The starting design is an antibody Fv that lies across a largely helical surface of its target, a Rap1a immunity protein domain-containing protein from Pseudomonadota.

Target: MRQYILAILLSVLSAMSIAREAPAAAEKRDWIFSGFELIEALEGRSGDGMSGEAGRIVSNARAIAYIAGVADAASGARWCGAGNVLRHELVDRVYTYLRSLASDRLKGSASSLVVEGLAEAFPCRAN

Starting design: VH: QVQLVQSGAEVKKPGASVKVSCKASGYIFAFSTIHWVRQAPGQGLEWMGYIDLYFGVIKYNEKFKGKATMTSDTSASTAYMELSSLRSDDTAVYYCARSFGSYLPSDYWGQGTTVTVSS VL: DIVMTQSPSTLSASVGDRVTITCKASQSVYRLLAWYQQKPGKAPKLLISDASRLQSGVPSRFSGSGSGTEFTLTISSLQPDDFATYFCQQLDGHRFTFGQGTKLEIK

Here is the predicted structure of the unmutated complex.
Amino acid sequence: MRQYILAILLSVLSAMSIAREAPAAAEKRDWIFSGFELIEALEGRSGDGMSGEAGRIVSNARAIAYIAGVADAASGARWCGAGNVLRHELVDRVYTYLRSLASDRLKGSASSLVVEGLAEAFPCRAN
Amino acid sequence: QVQLVQSGAEVKKPGASVKVSCKASGYIFAFSTIHWVRQAPGQGLEWMGYIDLYFGVIKYNEKFKGKATMTSDTSASTAYMELSSLRSDDTAVYYCARSFGSYLPSDYWGQGTTVTVSS
Amino acid sequence: DIVMTQSPSTLSASVGDRVTITCKASQSVYRLLAWYQQKPGKAPKLLISDASRLQSGVPSRFSGSGSGTEFTLTISSLQPDDFATYFCQQLDGHRFTFGQGTKLEIK
């Protein structure tokens, strides 16, 4: 009886702890793609059930499309020089930026990190 | 399974040109980057440039601009590198190497093509 | 250009020895460092990516470590198949420079 009640209380406290420690951000994150997930995609490991070289292609194409979409949305505001920067250079600079970050930074939104990397590499208002 | 097979050895006179081929198999050629790397006799590896087949972009090491010309034929799954105005110090083994993206290391290499330039 | 300097240039060792090869970058390349093995008359073979990620099929006696400007390749117990030249390569988005190589010879 006592031991059973204690086990139930510990289960409830664990569930309540998880819910409290993970408010809106941990229970429901505001982004679809993390920095870790974008690195995995860039490195060919996010093929969504496809394996081998075909899976690597799907993974890489998704990452490139994601970076291009974020770059377009932030162009002129957070980063500049779109007319003078090739898409492959965007991808290269974003990859280098992500790989310079500590692990806990990579748990956050990939789109925020992409914008940071592009802003660092291709800042607005060079003057 | 992934294979890069290069054209055979070449002996050339100074002033001539040479075109090295690199035929890929075992993967979809158009979704990769092909690097060219040279190794002079008794020396280390020197990156010459790449052709990124996905983005359709060519990047040269500045040292080789005007010397090397990189092209591809996607229907033949083949990359090419042409060296012009050959000199004796162009004598080297020339490798092609595949990376999945230009930012990733080269995971598959061709066997190398020896180009000897002698008068 | 980022200059990659390897040491030593030549290393003599016996089977069973633990060997360490060092690669130093002229500026930080973060973790963007690869190691290659090249045997005489053969193409280079990728051993390690991302400073420490062992490629599939590479024996576990190989390991890599480091970040920023200083990196090491370690072979924990040298085998006859390991006598070769080793190259590091930086991948920090510009002119993917190689180290000059370290030749590992049998003593």
């Amino acid at each position: 009886m006592r031991q059973y009640i204690l086990a139930i209380l510990l289960s409830v406290l664990s569930a309540m702890s998880i819910a409290r420690e993970a408010p809106a951000a941990a229970e429901k994150r505001d982004w679809i793609f993390s920095g870790f997930e974008l690195i995995e995609a860039l490195e060919g490991r996010s093929g969504d059930g496809m394996s081998g070289e075909a899976g690597r292609i799907v993974s890489n194409a998704r990452a490139i499309a994601y970076i291009a979409g974020v770059a377009d949305a932030a162009s002129g505001a957070r980063w500049c020089g779109a007319g003078n920067v090739l898409r492959h250079e965007l991808v290269d600079r974003v990859y280098t930026y992500l790989r310079s970050l500590a692990s806990d930074r990579l748990k956050g939104s990939a789109s925020s990190l992409v914008v940071e990397g592009l802003a660092e590499a291709f800042p607005c208002r060079a003057n | 399974q992934v294979q890069l097979v290069q054209s055979g050895a070449e002996v050339k006179k100074p002033g001539a040109s040479v075109k090295v081929s690199c035929k890929a198999s075992g993967y979809i050629f158009a979704f990769s980057t092909i690097h060219w790397v040279r190794q002079a006799p008794g020396q280390g590896l020197e990156w010459m440039g790449y052709i990124d087949l996905y983005f359709g972009v060519i990047k040269y090491n500045e040292k080789f601009k005007g010397k090397a010309t990189m092209t591809s034929d996607t229907s033949a799954s083949t990359a090419y590198m042409e060296l012009s105005s050959l000199r004796s110090d162009d004598t080297a083994v020339y490798y092609c190497a595949r990376s999945f993206g230009s930012y990733l290391p080269s995971d598959y290499w061709g066997q190398g093509t020896t180009v000897t330039v002698s008068s | 250009d980022i200059v990659m300097t390897q040491s030593p240039s030549t290393l003599s060792a016996s089977v069973g020895d633990r060997v360490t090869i060092t690669c130093k970058a002229s500026q930080s390349v973060y973790r963007l460092l690869a190691w290659y093995q090249q045997k005489p008359g053969k193409a280079p073979k990728l051993l390690i990516s991302d400073a420490s990620r062992l490629q599939s099929g590479v024996p576990s006696r190989f390991s890599g470590s480091g970040s920023g400007t200083e990196f090491t390749l370690t072979i924990s117990s040298l085998q006859p198949d390991d006598f070769a030249t080793y190259f590091c390569q930086q991948l920090d988005g510009h002119r993917f420079t190689f180290g000059q190589g370290t030749k590992l010879e049998i003593k």

Numbering is sequential along each chain. All structures and binding effects here are computed, not measured.

In heavy CDR3, Tyr103 reaches target Leu42, Asn60, Val91 and Tyr95, while Phe100 lies against target Arg56, Ile57 and Asn60. Heavy CDR1 meets target Glu53 and Ile57, and heavy CDR2 covers target Ile64 and His88. The light chain gathers around target Arg99.

The first variant, heavy p.Gly26Pro, p.Phe55Lys and p.Tyr103Asp, should bind far less tightly than the starting design. Heavy Gly26 only grazes the target, but the other substitutions put charges where aromatic rings meet partly hydrophobic surfaces, which is probably costly. The variant cannot be placed reliably, so its contacts are unknown.

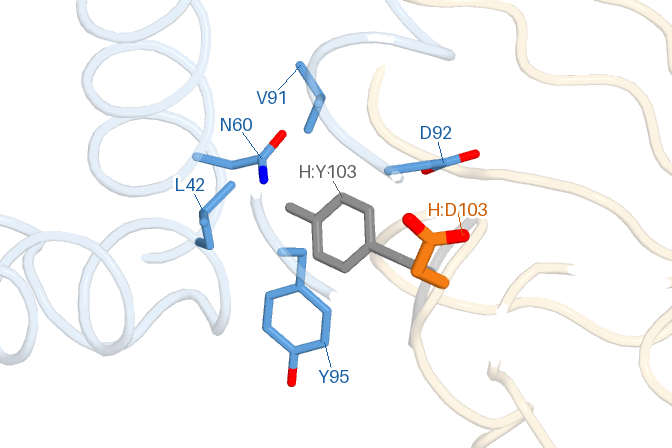
Heavy p.Tyr103Asp is overlaid on the earlier pose (old side chain gray, new orange), with target Leu42, Asn60, Val91 and Tyr95 in blue. Dashes in these pictures mark polar contacts in a single prediction; the discussion ignores those that don't recur across predictions.

Light p.Tyr30Trp seems inconsequential for predicted binding. Either ring rests against target Ser100, so the larger one finds no new partner, and the starting design stays.

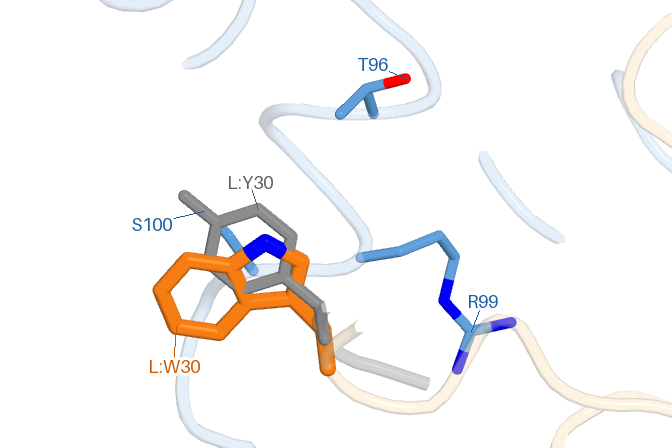
Light p.Tyr30Trp is shown with target Thr96, Arg99 and Ser100.

All told, heavy p.Tyr27Leu and p.Tyr103Pro with light p.Leu32Trp give much weaker modelled binding. The original residues touch target Glu53, the Leu42 region and the Tyr95 helix, respectively, and no trustworthy arrangement emerges for their replacements. Proline may distort heavy CDR3 and tryptophan may crowd the helix, but their effects cannot be separated.

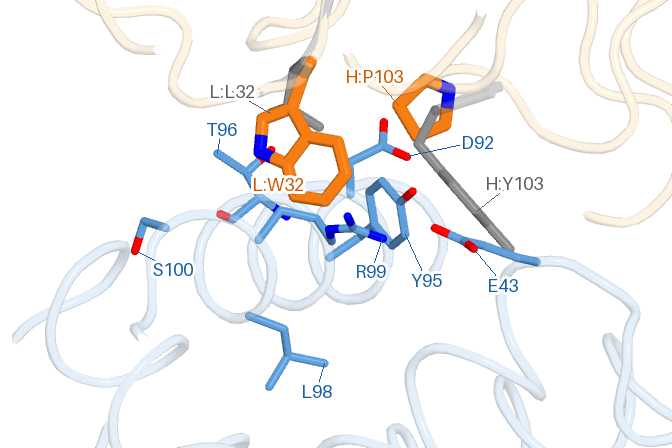
Heavy p.Tyr103Pro and light p.Leu32Trp are overlaid on the earlier pose near target Glu43, Tyr95, Thr96 and Arg99.

The variant combining heavy p.Phe55Ile and p.Phe100Tyr with light p.Arg31Asp is expected to bind far less tightly. It removes a ring from target Ile64 and His88, adds a hydroxyl near target Ile57 and Asn60, and replaces a residue that hydrogen-bonds to the backbone of target Arg99. The new complex is too uncertain to show which matters.

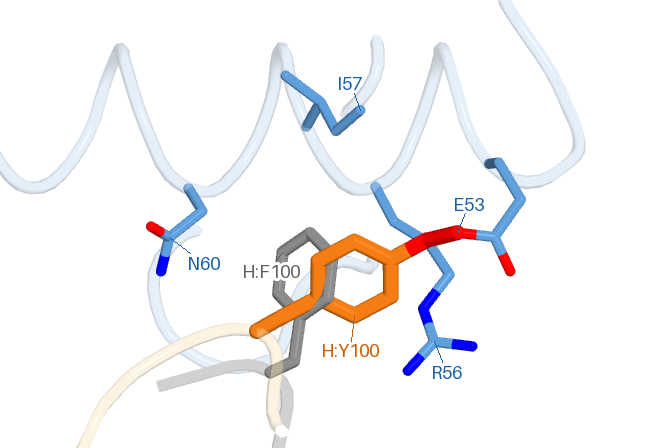
Heavy p.Phe100Tyr appears beside target Glu53, Arg56, Ile57 and Asn60.

Heavy p.Phe55Gly appears to leave predicted binding about the same. Glycine gives up the ring's contacts with target Ile64, Arg87, His88 and Val91, and heavy Tyr103 leaves target Val91. Perhaps in compensation, heavy Tyr50 and Asp52 settle against target His88, the aspartate with a hydrogen bond. The ring looks dispensable, though the substitution is not kept.

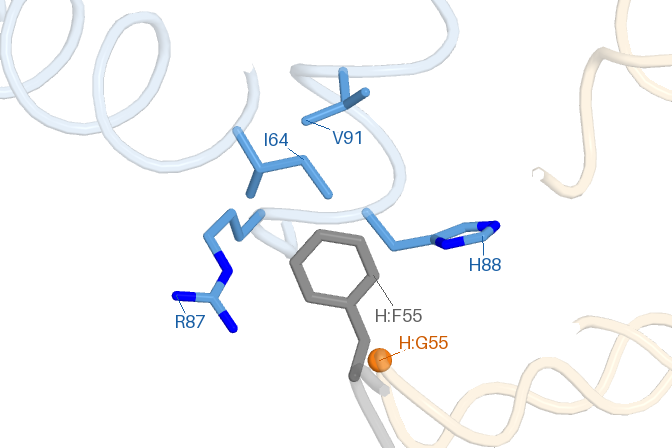
Heavy p.Phe55Gly is shown with target Ile64, Arg87, His88 and Val91.

Overall, the heavy p.Tyr103Phe variant is computed to bind more weakly. Phenylalanine still meets target Val91 and Tyr95, but loses the hydrogen bonds to target Asn60 and the Leu42 backbone, along with the packing against that leucine. Heavy Tyr50 also loses its bond to target His88. Since only a hydroxyl is removed, that group probably helps anchor the loop.

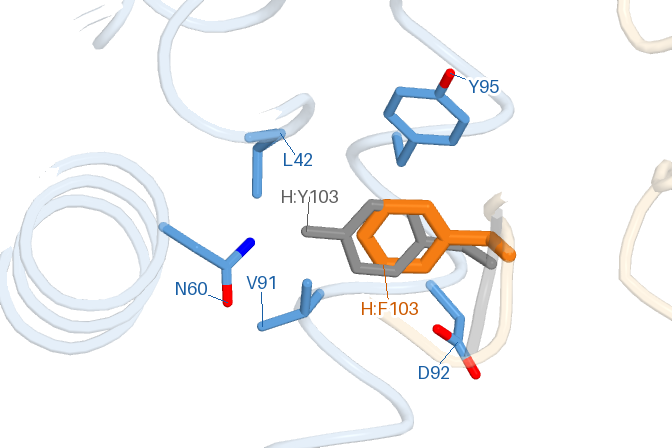
Heavy p.Tyr103Phe appears among target Leu42, Asn60, Val91 and Tyr95.

With heavy p.Phe55Tyr and p.Leu104Tyr plus light p.Tyr30Thr, binding is expected to be much looser. The heavy substitutions add bulk at residues facing target His88 and Glu43, while the light one takes a ring off target Ser100. Crowding is plausible, but there is no dependable structure to confirm it.

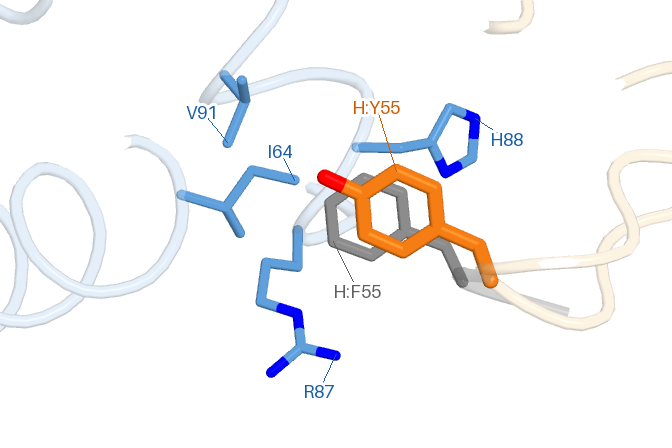
Heavy p.Phe55Tyr is drawn with target Ile64, Arg87, His88 and Val91.

Light p.Leu32Phe alone seems strongly unfavorable to predicted binding. Leucine fits against target Tyr95, Thr96 and Arg99, whereas with phenylalanine the Fv finds no convincing position. The likely reading is that this space cannot take a broad, rigid ring, which also fits the earlier tryptophan variant.

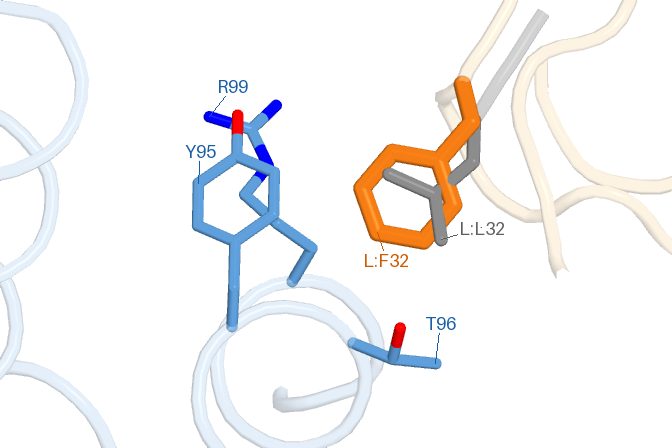
Light p.Leu32Phe is shown beside target Tyr95, Thr96 and Arg99.

Taken together, heavy p.Tyr50Leu and p.Val57Lys with light p.Tyr30Ile weaken modelled binding. Heavy Leu50 loses the tyrosine's hydrogen bond to target His88, while heavy Lys57 touches that histidine as valine does. Light Ile30 keeps target Ser100 and adds Arg99. The lost bond or the new charge may contribute, but neither is isolated.

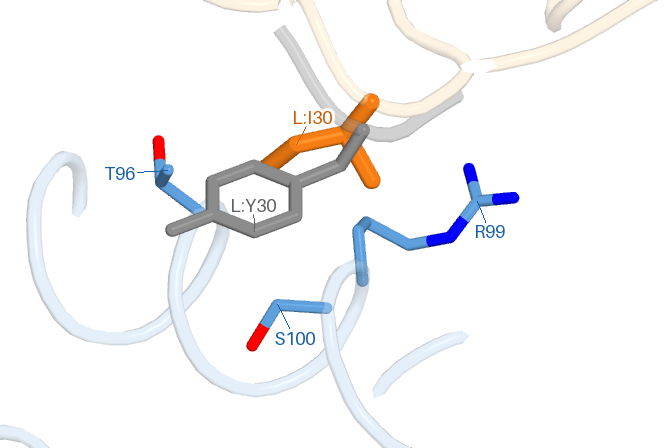
Light p.Tyr30Ile appears with target Thr96, Arg99 and Ser100.

The heavy p.Tyr54Gly and p.Asp107Trp variant is predicted to bind less tightly than the starting design, still the best design so far. Glycine abandons target Ile64, and tryptophan exchanges a salt bridge with target Arg56 for simple packing. The bond from heavy Tyr50 to target His88 also goes, so the cost may be shared.

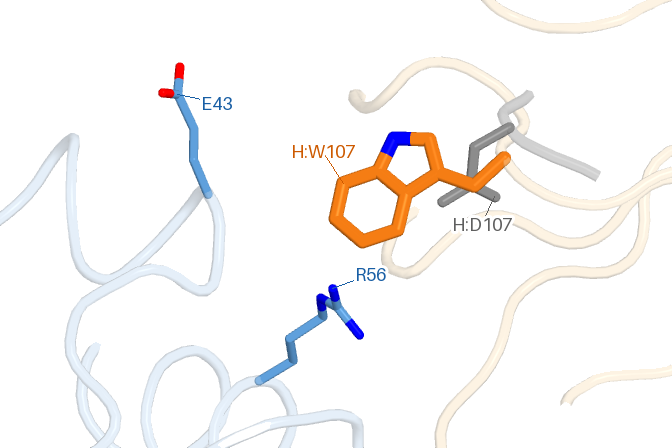
Heavy p.Asp107Trp is drawn near target Glu43 and Arg56.

Heavy p.Phe31Ala with light p.Phe96His seems favorable to predicted binding, and both are carried forward. Alanine keeps the ring's contact with target Ile57, neither residue at light position 96 steadily touches the target, and heavy Tyr50 loses its bond to target His88. These contacts do not explain the gain, though they suggest that bond is expendable.

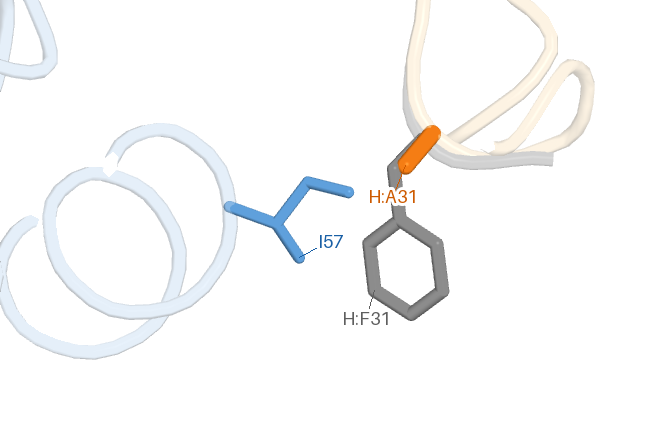
Heavy p.Phe31Ala is shown beside target Ile57.

All told, adding heavy p.Gly101Arg gives much stronger computed binding, making this the best design so far. Where glycine has no lasting contact, arginine lies along target Asn60 and hydrogen-bonds to it. Its long side chain, tipped with hydrogen-bond donors, probably fills unused space beside the amide. Heavy Ile28, Phe55 and Phe100 pick up target Glu53, Val91 and Glu43, respectively. The gain comes despite heavy Val2 and Tyr27 leaving target Glu53, and heavy Asp107 losing its salt bridge to target Arg56.

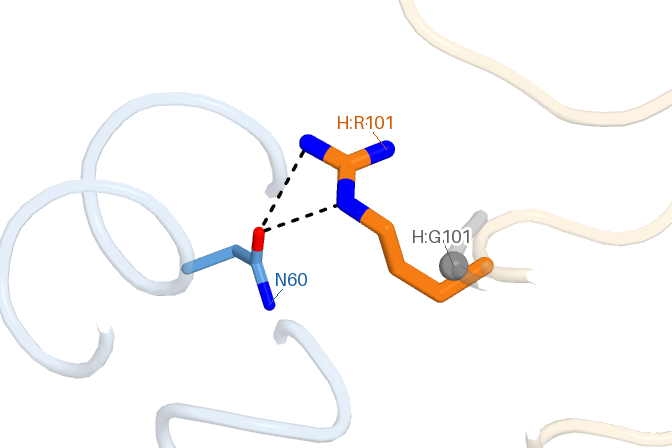
Heavy p.Gly101Arg appears with target Asn60.

The light p.Arg31Asp variant should, by prediction, bind about as well as the best design so far. Aspartate replaces a like charge beside target Arg99 with a salt bridge, but light Arg53 loses its own bridge to target Glu43. The effects may cancel, and the substitution is not retained.

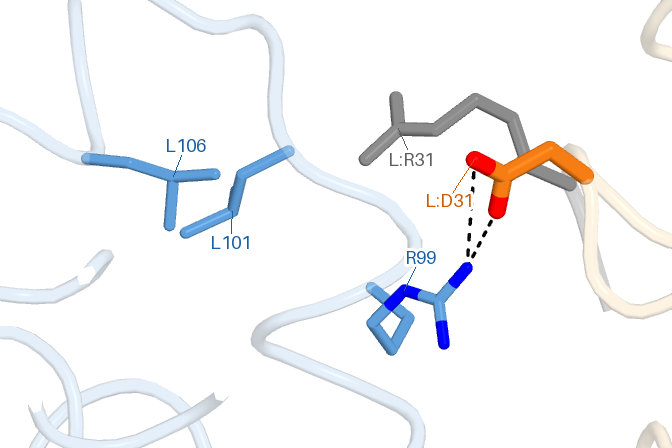
Light p.Arg31Asp is drawn with target Arg99, Leu101 and Leu106.

Placed in the best design so far, heavy p.Thr33Val with light p.Arg31Asp and p.Asp92Lys appears to improve modelled binding, and all three are kept. Light Asp31 again bridges to target Arg99, which light Tyr30 now also touches. Light Arg53 loses its bridge to target Glu43, and heavy Phe55 leaves target Val91. Before and after, heavy position 33 makes no stable contact and light position 92 only brushes target Thr96. Since the aspartate alone is neutral, one or both companions presumably matter, though the contacts do not show how.

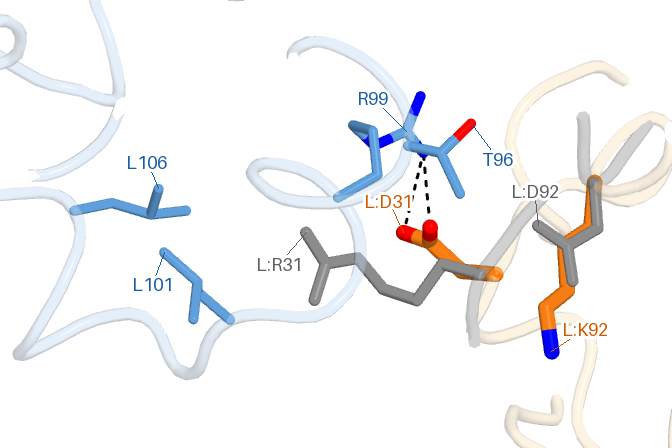
Light p.Arg31Asp and p.Asp92Lys are shown with target Thr96, Arg99, Leu101 and Leu106.

On balance, heavy p.Tyr103Ser and p.Asp107Ser with light p.Asp50Tyr give far weaker predicted binding. Heavy Ser103 keeps target Tyr95 but loses Leu42 and Asn60, and heavy Arg101 stops hydrogen-bonding to that asparagine, although it now touches the leucine. Heavy Ser107 gives up only a glancing contact with target Arg56. Light Tyr50 replaces a repulsion from target Glu43 with a hydrogen bond, but merely leans on target Arg99 where aspartate forms a salt bridge, and light Tyr30 leaves that arginine. The lost polar contacts probably dominate.

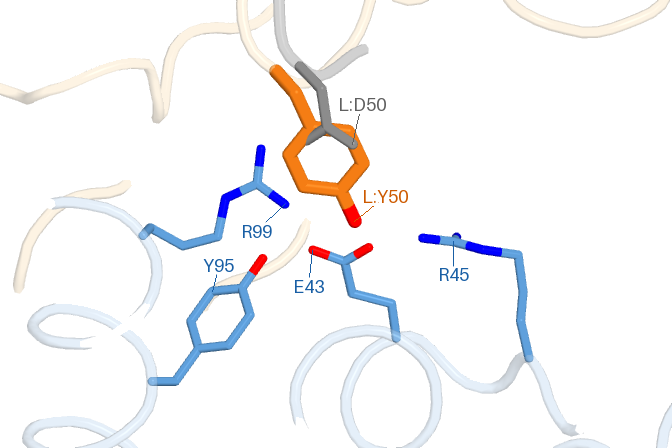
Light p.Asp50Tyr appears among target Glu43, Arg45, Tyr95 and Arg99.

The best design overall carries heavy p.Phe31Ala, p.Thr33Val and p.Gly101Arg with light p.Arg31Asp, p.Asp92Lys and p.Phe96His. Its interface is modelled with confidence, and it is predicted to bind far better than the start.

Final design: VH: QVQLVQSGAEVKKPGASVKVSCKASGYIFAASVIHWVRQAPGQGLEWMGYIDLYFGVIKYNEKFKGKATMTSDTSASTAYMELSSLRSDDTAVYYCARSFRSYLPSDYWGQGTTVTVSS VL: DIVMTQSPSTLSASVGDRVTITCKASQSVYDLLAWYQQKPGKAPKLLISDASRLQSGVPSRFSGSGSGTEFTLTISSLQPDDFATYFCQQLKGHRHTFGQGTKLEIK

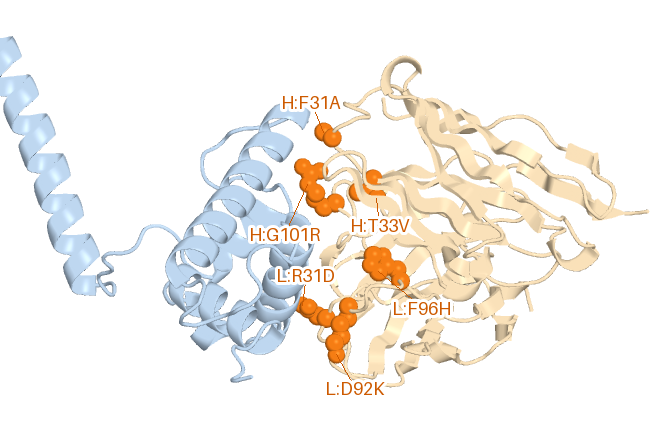
The final complex shows the target in pale blue and the binder in pale orange, with side chains that differ from the start as orange spheres.

The predictions favor a binder whose heavy CDR3 engages target Asn60. The clearest evidence is for arginine at heavy 101 and for tyrosine at heavy 103, which also bonds to the target Leu42 backbone. Beside them, heavy Phe100 supplies packing and heavy Arg98 pairs with target Glu53, though neither is tested alone. Around target Arg99, the favored design has leucine at light 32 and acidic residues at light 31 and 50, with Asp31 part of an improvement only in combination. Heavy 55 tolerates glycine, light 30 tolerates tryptophan, and alanine suffices at heavy 31. The changes to avoid are an aromatic ring at light 32 and any loss of the tyrosine at heavy 103, even of its hydroxyl alone.